Interviewer: An arginine juts from an exposed strand of our target, a putative hydrolase from Planctomycetota.

The target sequence: MNLDPKPNDDRDERPQAGAAGPRVLRRDPAGLAVAIAVTLRVRYPECDPMRVAHHGVYASWFEIARTELLRARGLSYRDCEASGVYFVVARLSTRFRRPAAYDDLLAVEVEATASAGVKIEHRYRLLRGSELLATGETTLACVDAGGRLQPVPAALLASAAPGG

The starting binder: GRRAEEVEVSNPSGVPFTPENVRALLRAAEENGGEPIAPLEVKLGGRVRPYPVRARYEDNTLTLDLLLPDDQ

Co-folded model of the target and the binder:
């Protein structure tokens, strides 16, 4: 087997393989993604010496997921910030059920559950296969650059409860 | 790849709960009992501001509340 090709192409874009993008789990009646799953692999620096993921990293995994949810709707927190709209995590709740470990392949499911006024709420499930490892909830508060609350832009508001 | 060094910066505003900060808050909740409050720096619009955070850990659930002055 010859290990060399020549692939050191600097513009080498990975053909890819299977870089799994987020999966849309649910859309609202207007067709916008309201729940997705993101796949990630637990990395060594995220773990203690016993190779168990620190409880502190779950918030980062939730952040990854909600960031991708907004991007799946064609928006981004970065672009919001460029227009003077900022979000801070005003509440984070995480219930730990079973540990995640180094090299586990996890699905982080996130769903936008409510948004009204100055706040947006999400809930999260952390899964290894079919096994639920943790659940979470966040409340984001919309603020301006000075940290004062302001209304969530209409483009990010959830529609009224479906079916109800 | 790096889509760039600091460009890979995820959205740091609105994400005050880094792994290090969460571990410190969890430790504070475990050591003090009750609901300790500690400051956490948040960067908004290029300025860094401290916000108090209340932490509680019980029943395998960690809850962190960032206390906003005008939260109604």
């Amino acid at each position: 087997m010859n290990l060399d090709p020549k692939p050191n192409d600097d513009r080498d874009e990975r053909p890819q393989a299977g870089a799994a993008g987020p999966r849309v789990l649910r859309r609202d009646p207007a067709g916008l993604a309201v729940a997705i799953a993101v796949t990630l692999r637990v990395r060594y620096p995220e773990c203690d010496p016993m190779r168990v993921a620190h409880h502190g990293v779950y918030a980062s995994w939730f952040e990854i997921a909600r960031t991708e949810l907004l991007r799946a709707r064609g928006l981004s927190y970065r672009d919001c910030e460029a227009s003077g709209v900022y979000f801070v995590v005003a509440r984070l709740s995480t219930r730990f059920r079973r540990p995640a470990a180094y090299d586990d392949l996890l699905a982080v499911e996130v769903e936008a559950t409510a948004s009204a006024g100055v706040k947006i709420e999400h809930r999260y499930r952390l899964l290894r296969g079919s096994e639920l490892l943790a659940t979470g909830e966040t409340t984001l508060a919309c603020v301006d650059a000075g940290g004062r609350l302001q209304p969530v832009p209409a483009a990010l508001l959830a529609s009224a409860a479906p079916g109800g | 790849g790096r889509r760039a060094e600091e460009v890979e910066v995820s959205n740091p505003s609105g994400v005050p709960f880094t792994p290090e900060n969460v571990r410190a808050l969890l430790r504070a909740a475990e050591e003090n009992g009750g609901e300790p409050i500690a400051p956490l720096e948040v960067k908004l619009g290029g300025r860094v501001r401290p916000y108090p955070v209340r932490a509680r850990y019980e029943d395998n659930t960690l809850t962190l509340d960032l206390l906003l002055p005008d939260d109604q």

How does the binder meet it?

Designer: Its third strand pairs with that target strand, and binder Asp65 forms a salt bridge with the arginine, Arg91. All structures and outcomes here come from comparing computed predictions, without measurement. Each variant builds on the reference, the best design so far, and only improvements carry forward.

Interviewer: Are p.Ser13Asp, p.Pro19Val and p.Leu62Phe likely to reinforce the interaction?

Designer: No, they likely undermine it badly. Third-strand Phe62 adds packing on target Leu92 and Phe96, but Val19 in the first helix loses proline's contact with target Gly56, and loop residue Asp13 finds no steady partner.

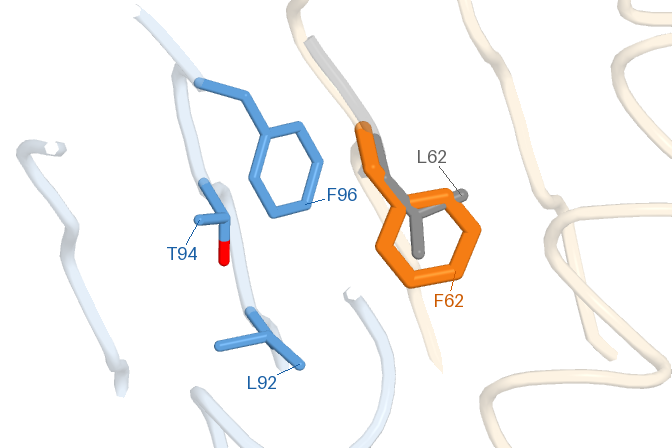
The p.Leu62Phe edit near target Leu92, Thr94 and Phe96, with the old side chain gray, the new orange and the target blue. Each close-up shows one of several predicted models, with close polar atoms joined by dashes; only those that persist from model to model count as bonds in the text.

Interviewer: With p.Gly14Arg, p.Gly45Pro and p.Arg49Ile, would the binder hold more firmly?

Designer: Yes, more firmly in the prediction, making this the reference. Loop position 14 previously offered backbone hydrogen bonds; arginine adds a salt bridge to target Glu81 and packs on target Tyr86. Pro45, in another loop, settles against target Tyr86 and Ala145, while second-strand Ile49 only grazes target Gly146. No edit can claim the gain alone.

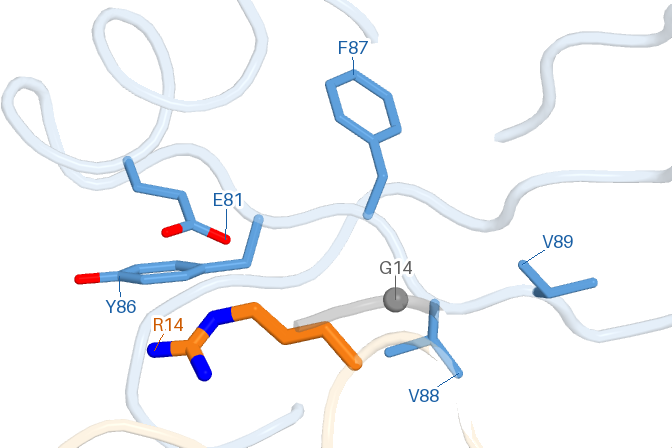
The p.Gly14Arg edit beside target Glu81, Tyr86 and Val89.

Interviewer: True or false: the p.Pro45Leu, p.Asn60Glu and p.Asp71Tyr variant is predicted to bind less tightly.

Designer: True, much less tightly. Near the binder's tail, Tyr71 trades a salt bridge with target Lys119 for packing on that lysine and Ala90. Loop residues Leu45 and Glu60 keep their predecessors' contacts, but binder Leu44 leaves target Val143. Losing the charge pair may contribute.

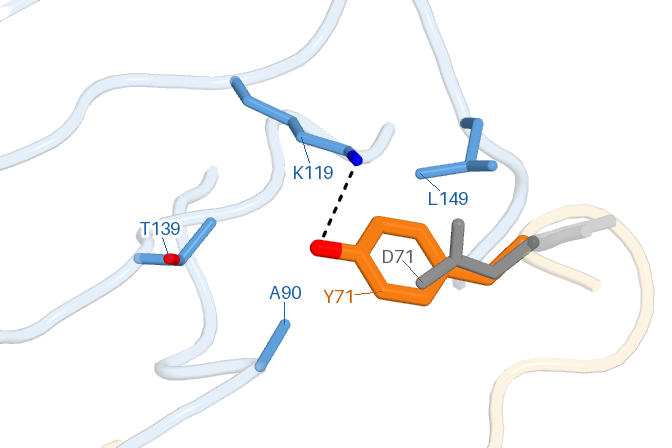
The p.Asp71Tyr edit beside target Ala90 and Lys119.

Interviewer: Is binding lost with p.Pro45Met, p.Ile49His and p.Asn60Val?

Designer: Yes, predicted binding declines sharply. No reliable arrangement emerges, so the new contacts are unknown. Asn60 had a backbone hydrogen bond to target Phe96; asparagine and proline both suit turns, so replacing them might distort the binder's loops.

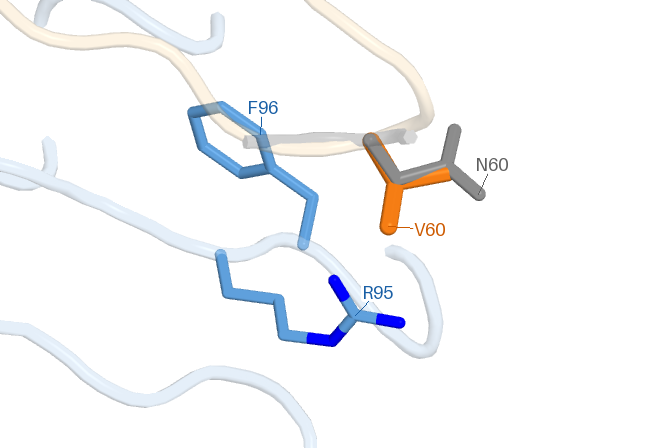
The p.Asn60Val edit near target Arg95 and Phe96.

Interviewer: Should we expect the loop edits p.Arg14Asn, p.Phe17Leu and p.Asp70Thr to reinforce the interaction?

Designer: No, expect it to be greatly undermined. Asn14, short and neutral, loses arginine's contacts, including the bridge to target Glu81. Phe17 covered target Val89 and Leu92, whereas leucine reaches only Leu92. Position 70 was marginal already.

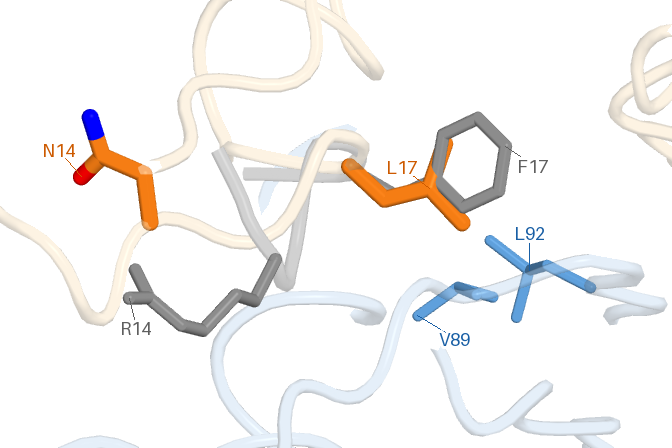
The p.Arg14Asn and p.Phe17Leu edits near target Val89 and Leu92, with the old binder laid onto the new pose.

Interviewer: Would p.Phe17Leu, p.Thr63Val and p.Asp65Ser give a firmer hold?

Designer: No, the modelled hold is far weaker, and the binder's placement is uncertain. On the third strand, valine lacks the hydroxyl for Thr63's hydrogen bond to target Ser93, and serine lacks the charge to pair with target Arg91. Either could matter, as could the missing ring at 17.

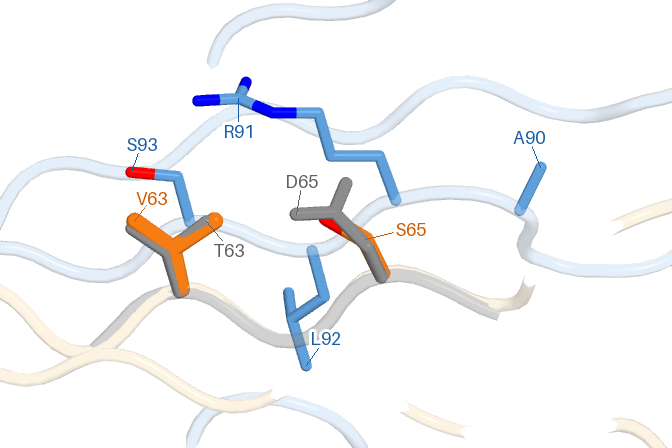
The p.Thr63Val and p.Asp65Ser edits opposite target Arg91 and Ser93.

Interviewer: True or false: p.Pro19Ala, p.Arg47Tyr and p.Tyr57Phe loosen predicted binding.

Designer: True, substantially, with no dependable pose to inspect. In the reference, Pro19 rests on target Gly56 and Val57, second-strand Arg47 hydrogen-bonds to the backbone of target Gly146, and Tyr57 lies against target Phe96. Which edit does the damage is unclear.

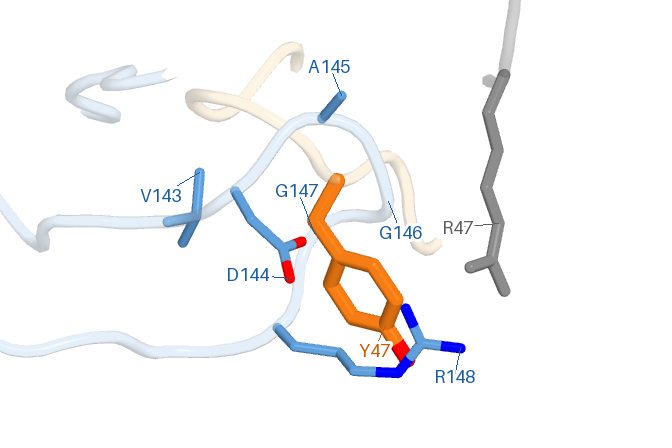
The p.Arg47Tyr edit near target Gly146 and Arg148, with the variant laid onto the earlier design's pose.

Interviewer: Does binding decline with p.Thr63Ile, p.Leu64Val and p.Leu66Ile, all on the third strand?

Designer: Yes, steeply in the model. Val64 and Ile66 retain backbone hydrogen bonds to target Leu92 and Ala90, but Ile63 cannot hydrogen-bond to target Ser93. Such branched side chains generally suit strands, so strand preference alone seems insufficient.

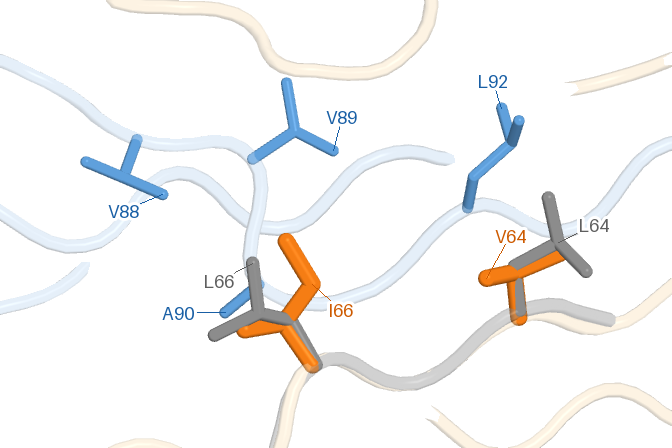
The p.Leu66Ile and p.Leu64Val edits beside target Val88, Ala90 and Leu92.

Interviewer: Is the interaction likely to be reinforced by p.Arg14Gln, p.Leu62Met and p.Leu64Asn?

Designer: No, likely undermined severely. Uncharged Gln14 loses the bridge to target Glu81 and the packing on target Tyr86. Met62 and Asn64 preserve the strand pairing, though polar asparagine probably sits poorly beside target Leu92.

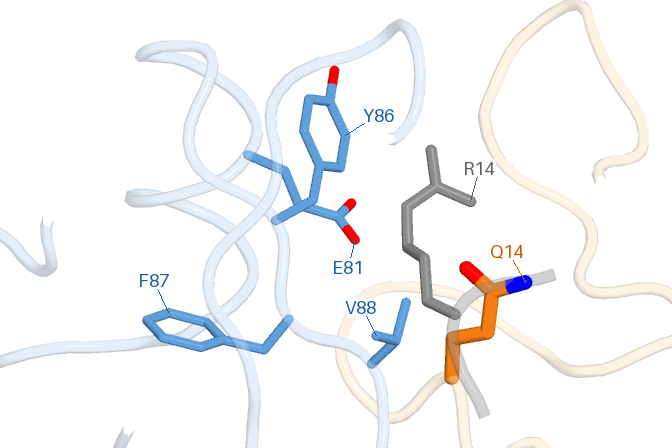
The p.Arg14Gln edit near target Glu81 and Tyr86.

Interviewer: Would the binder grip more firmly with p.Phe17Trp, p.Arg23Tyr and p.Asn60Met?

Designer: No, the computed grip is much weaker. Trp17 still covers target Val89 and Leu92, and Met60 adds packing on target Phe96. However, helical Tyr23 loses arginine's contact with target His54, and binder Pro45 leaves target Ala145. These losses may not explain the whole drop.

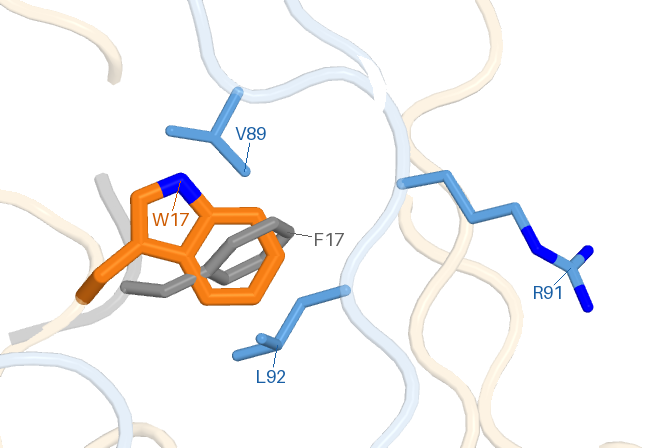
The p.Phe17Trp edit beside target Val89 and Leu92.

Interviewer: True or false: the p.Leu44Met, p.Pro45Val and p.Leu62Arg variant is expected to bind less tightly.

Designer: True, by a wide margin, and its docking is unresolved. First-strand Leu44 had nestled against target Tyr86, Val143 and Ala145, with Pro45 alongside. Reshaping that pair might spoil the fit, while Arg62 could bring charge near hydrophobic target residues.

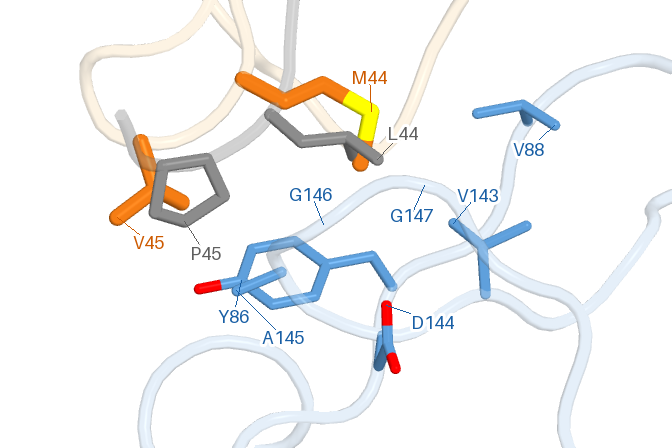
The p.Leu44Met and p.Pro45Val edits near target Tyr86, Val143 and Ala145.

Interviewer: Is binding lost with p.Phe17Leu, p.Leu26Val and p.Asn60Tyr?

Designer: Yes, predicted binding falls heavily, leaving no trustworthy pose. Helical Leu26 had touched target His55, and valine is shorter and less suited to helices. Every variant with Leu17 so far fares poorly, but always alongside other edits.

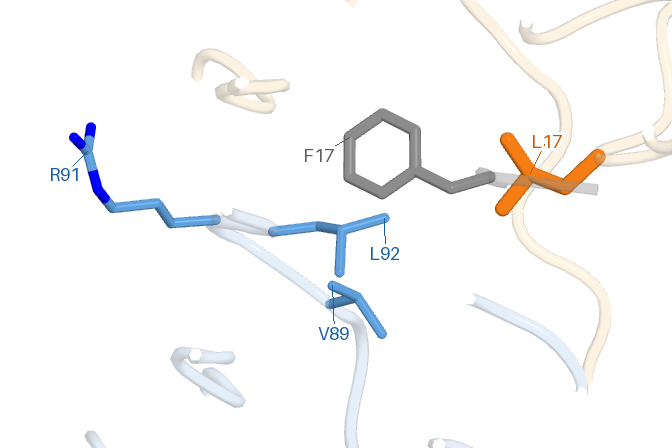
The p.Phe17Leu edit near target Val89 and Leu92.

Interviewer: Are p.Pro19Gly, p.Leu44Ala and p.Asp65Phe likely to strengthen the interaction?

Designer: No, they likely weaken it greatly, and the model cannot place the binder convincingly. Glycine and alanine remove bulk that met target Val57 and Tyr86, respectively, while phenylalanine cannot form a salt bridge with target Arg91.

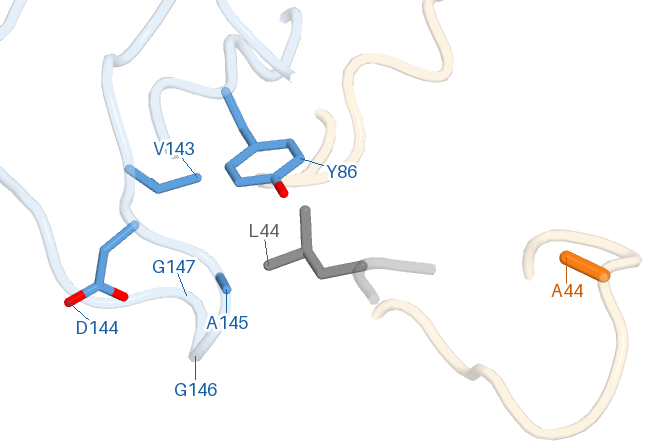
The p.Leu44Ala edit near target Tyr86 and Val143, with the variant laid onto the earlier design's pose.

Interviewer: Given p.Pro16Tyr, p.Pro19Val and p.Leu26Ser, would the hold be firmer?

Designer: No, far looser in the prediction, and the binder shifts. Val19 moves from target Gly56 and Val57 to His55, which Ser26 no longer contacts. Loop residue Tyr16 merely brushes the target helix. Binder Arg14 loses its salt bridge and Phe17 its packing, suggesting these contacts depend on how the helix sits.

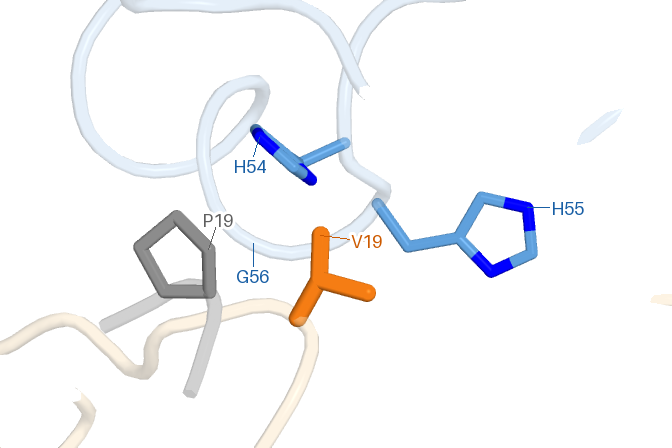
The p.Pro19Val edit near target His55 and Gly56, with the old binder laid onto the new pose.

Interviewer: True or false: p.Pro12Gln, p.Pro16Ala and p.Gly46Asp make predicted binding less tight.

Designer: False; it is tighter, and this becomes the reference. Gly46 had no steady contact, but Asp46, on the second strand, packs on target Ala145 and forms a backbone hydrogen bond with it. Binder Arg47 also no longer lies near target Arg148, perhaps easing repulsion. Loop residues Gln12 and Ala16 make no steady contact, though they could help indirectly.

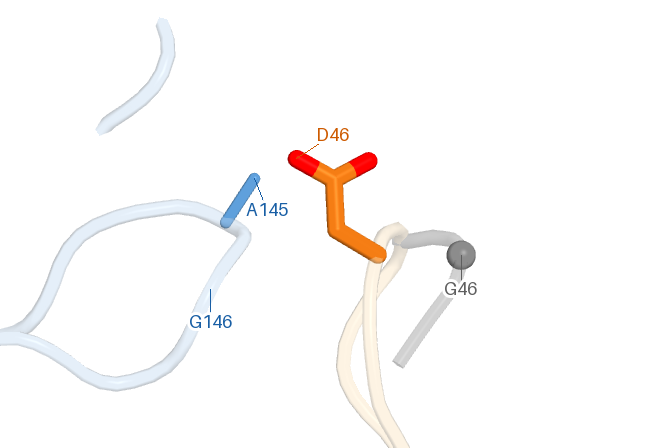
The p.Gly46Asp edit beside target Ala145 and Gly146.

Interviewer: Does binding decline with p.Phe17His, p.Leu26Ala and p.Leu44Ile?

Designer: Yes, markedly in the model. The more polar His17 leaves target Val89 and Leu92, and small Ala26 leaves target His55. Ile44 keeps target Tyr86 but loses Val143, while binder Pro45 and Asp46 come away from target Ala145, perhaps because isoleucine branches differently.

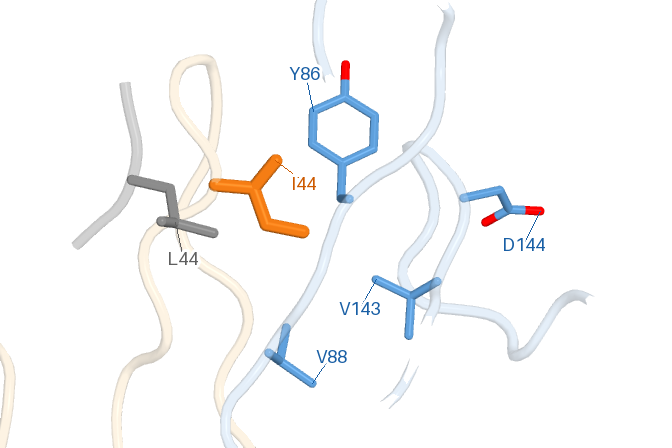
The p.Leu44Ile edit near target Tyr86 and Val143, with the old binder laid onto the new pose.

Interviewer: Which design comes out best?

Designer: The one carrying p.Pro12Gln, p.Gly14Arg, p.Pro16Ala, p.Gly45Pro, p.Gly46Asp and p.Arg49Ile. It is predicted to bind better than the start, with a confidently modelled interface.

Its sequence: GRRAEEVEVSNQSRVAFTPENVRALLRAAEENGGEPIAPLEVKLPDRVIPYPVRARYEDNTLTLDLLLPDDQ

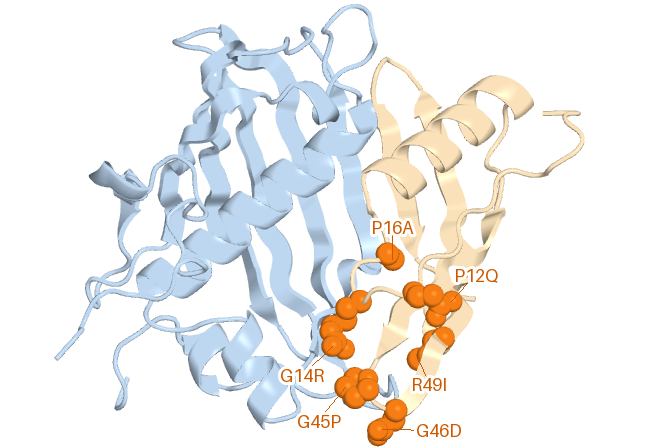
The final complex, target pale blue and binder pale orange, with side chains that differ from the start as orange spheres.

Interviewer: What does this target want from a binder?

Designer: Since edits come in groups, individual preferences are inferences. The predictions favor a strand paired along target Ala90 to Phe96, with a hydroxyl at binder 63 for target Ser93, an acid at 65 for target Arg91, and leucines at 64 and 66. They favor arginine at binder 14 for target Glu81 and phenylalanine at 17 over target Val89 and Leu92. Binder Pro19, Arg23 and Leu26 meet target His54 through Val57, while binder Leu44, Pro45 and Asp46 fit around target Tyr86, Val143 and Ala145. They disfavor shrinking those hydrophobic side chains, removing the polar partners, or adding bulk at the expense of existing contacts.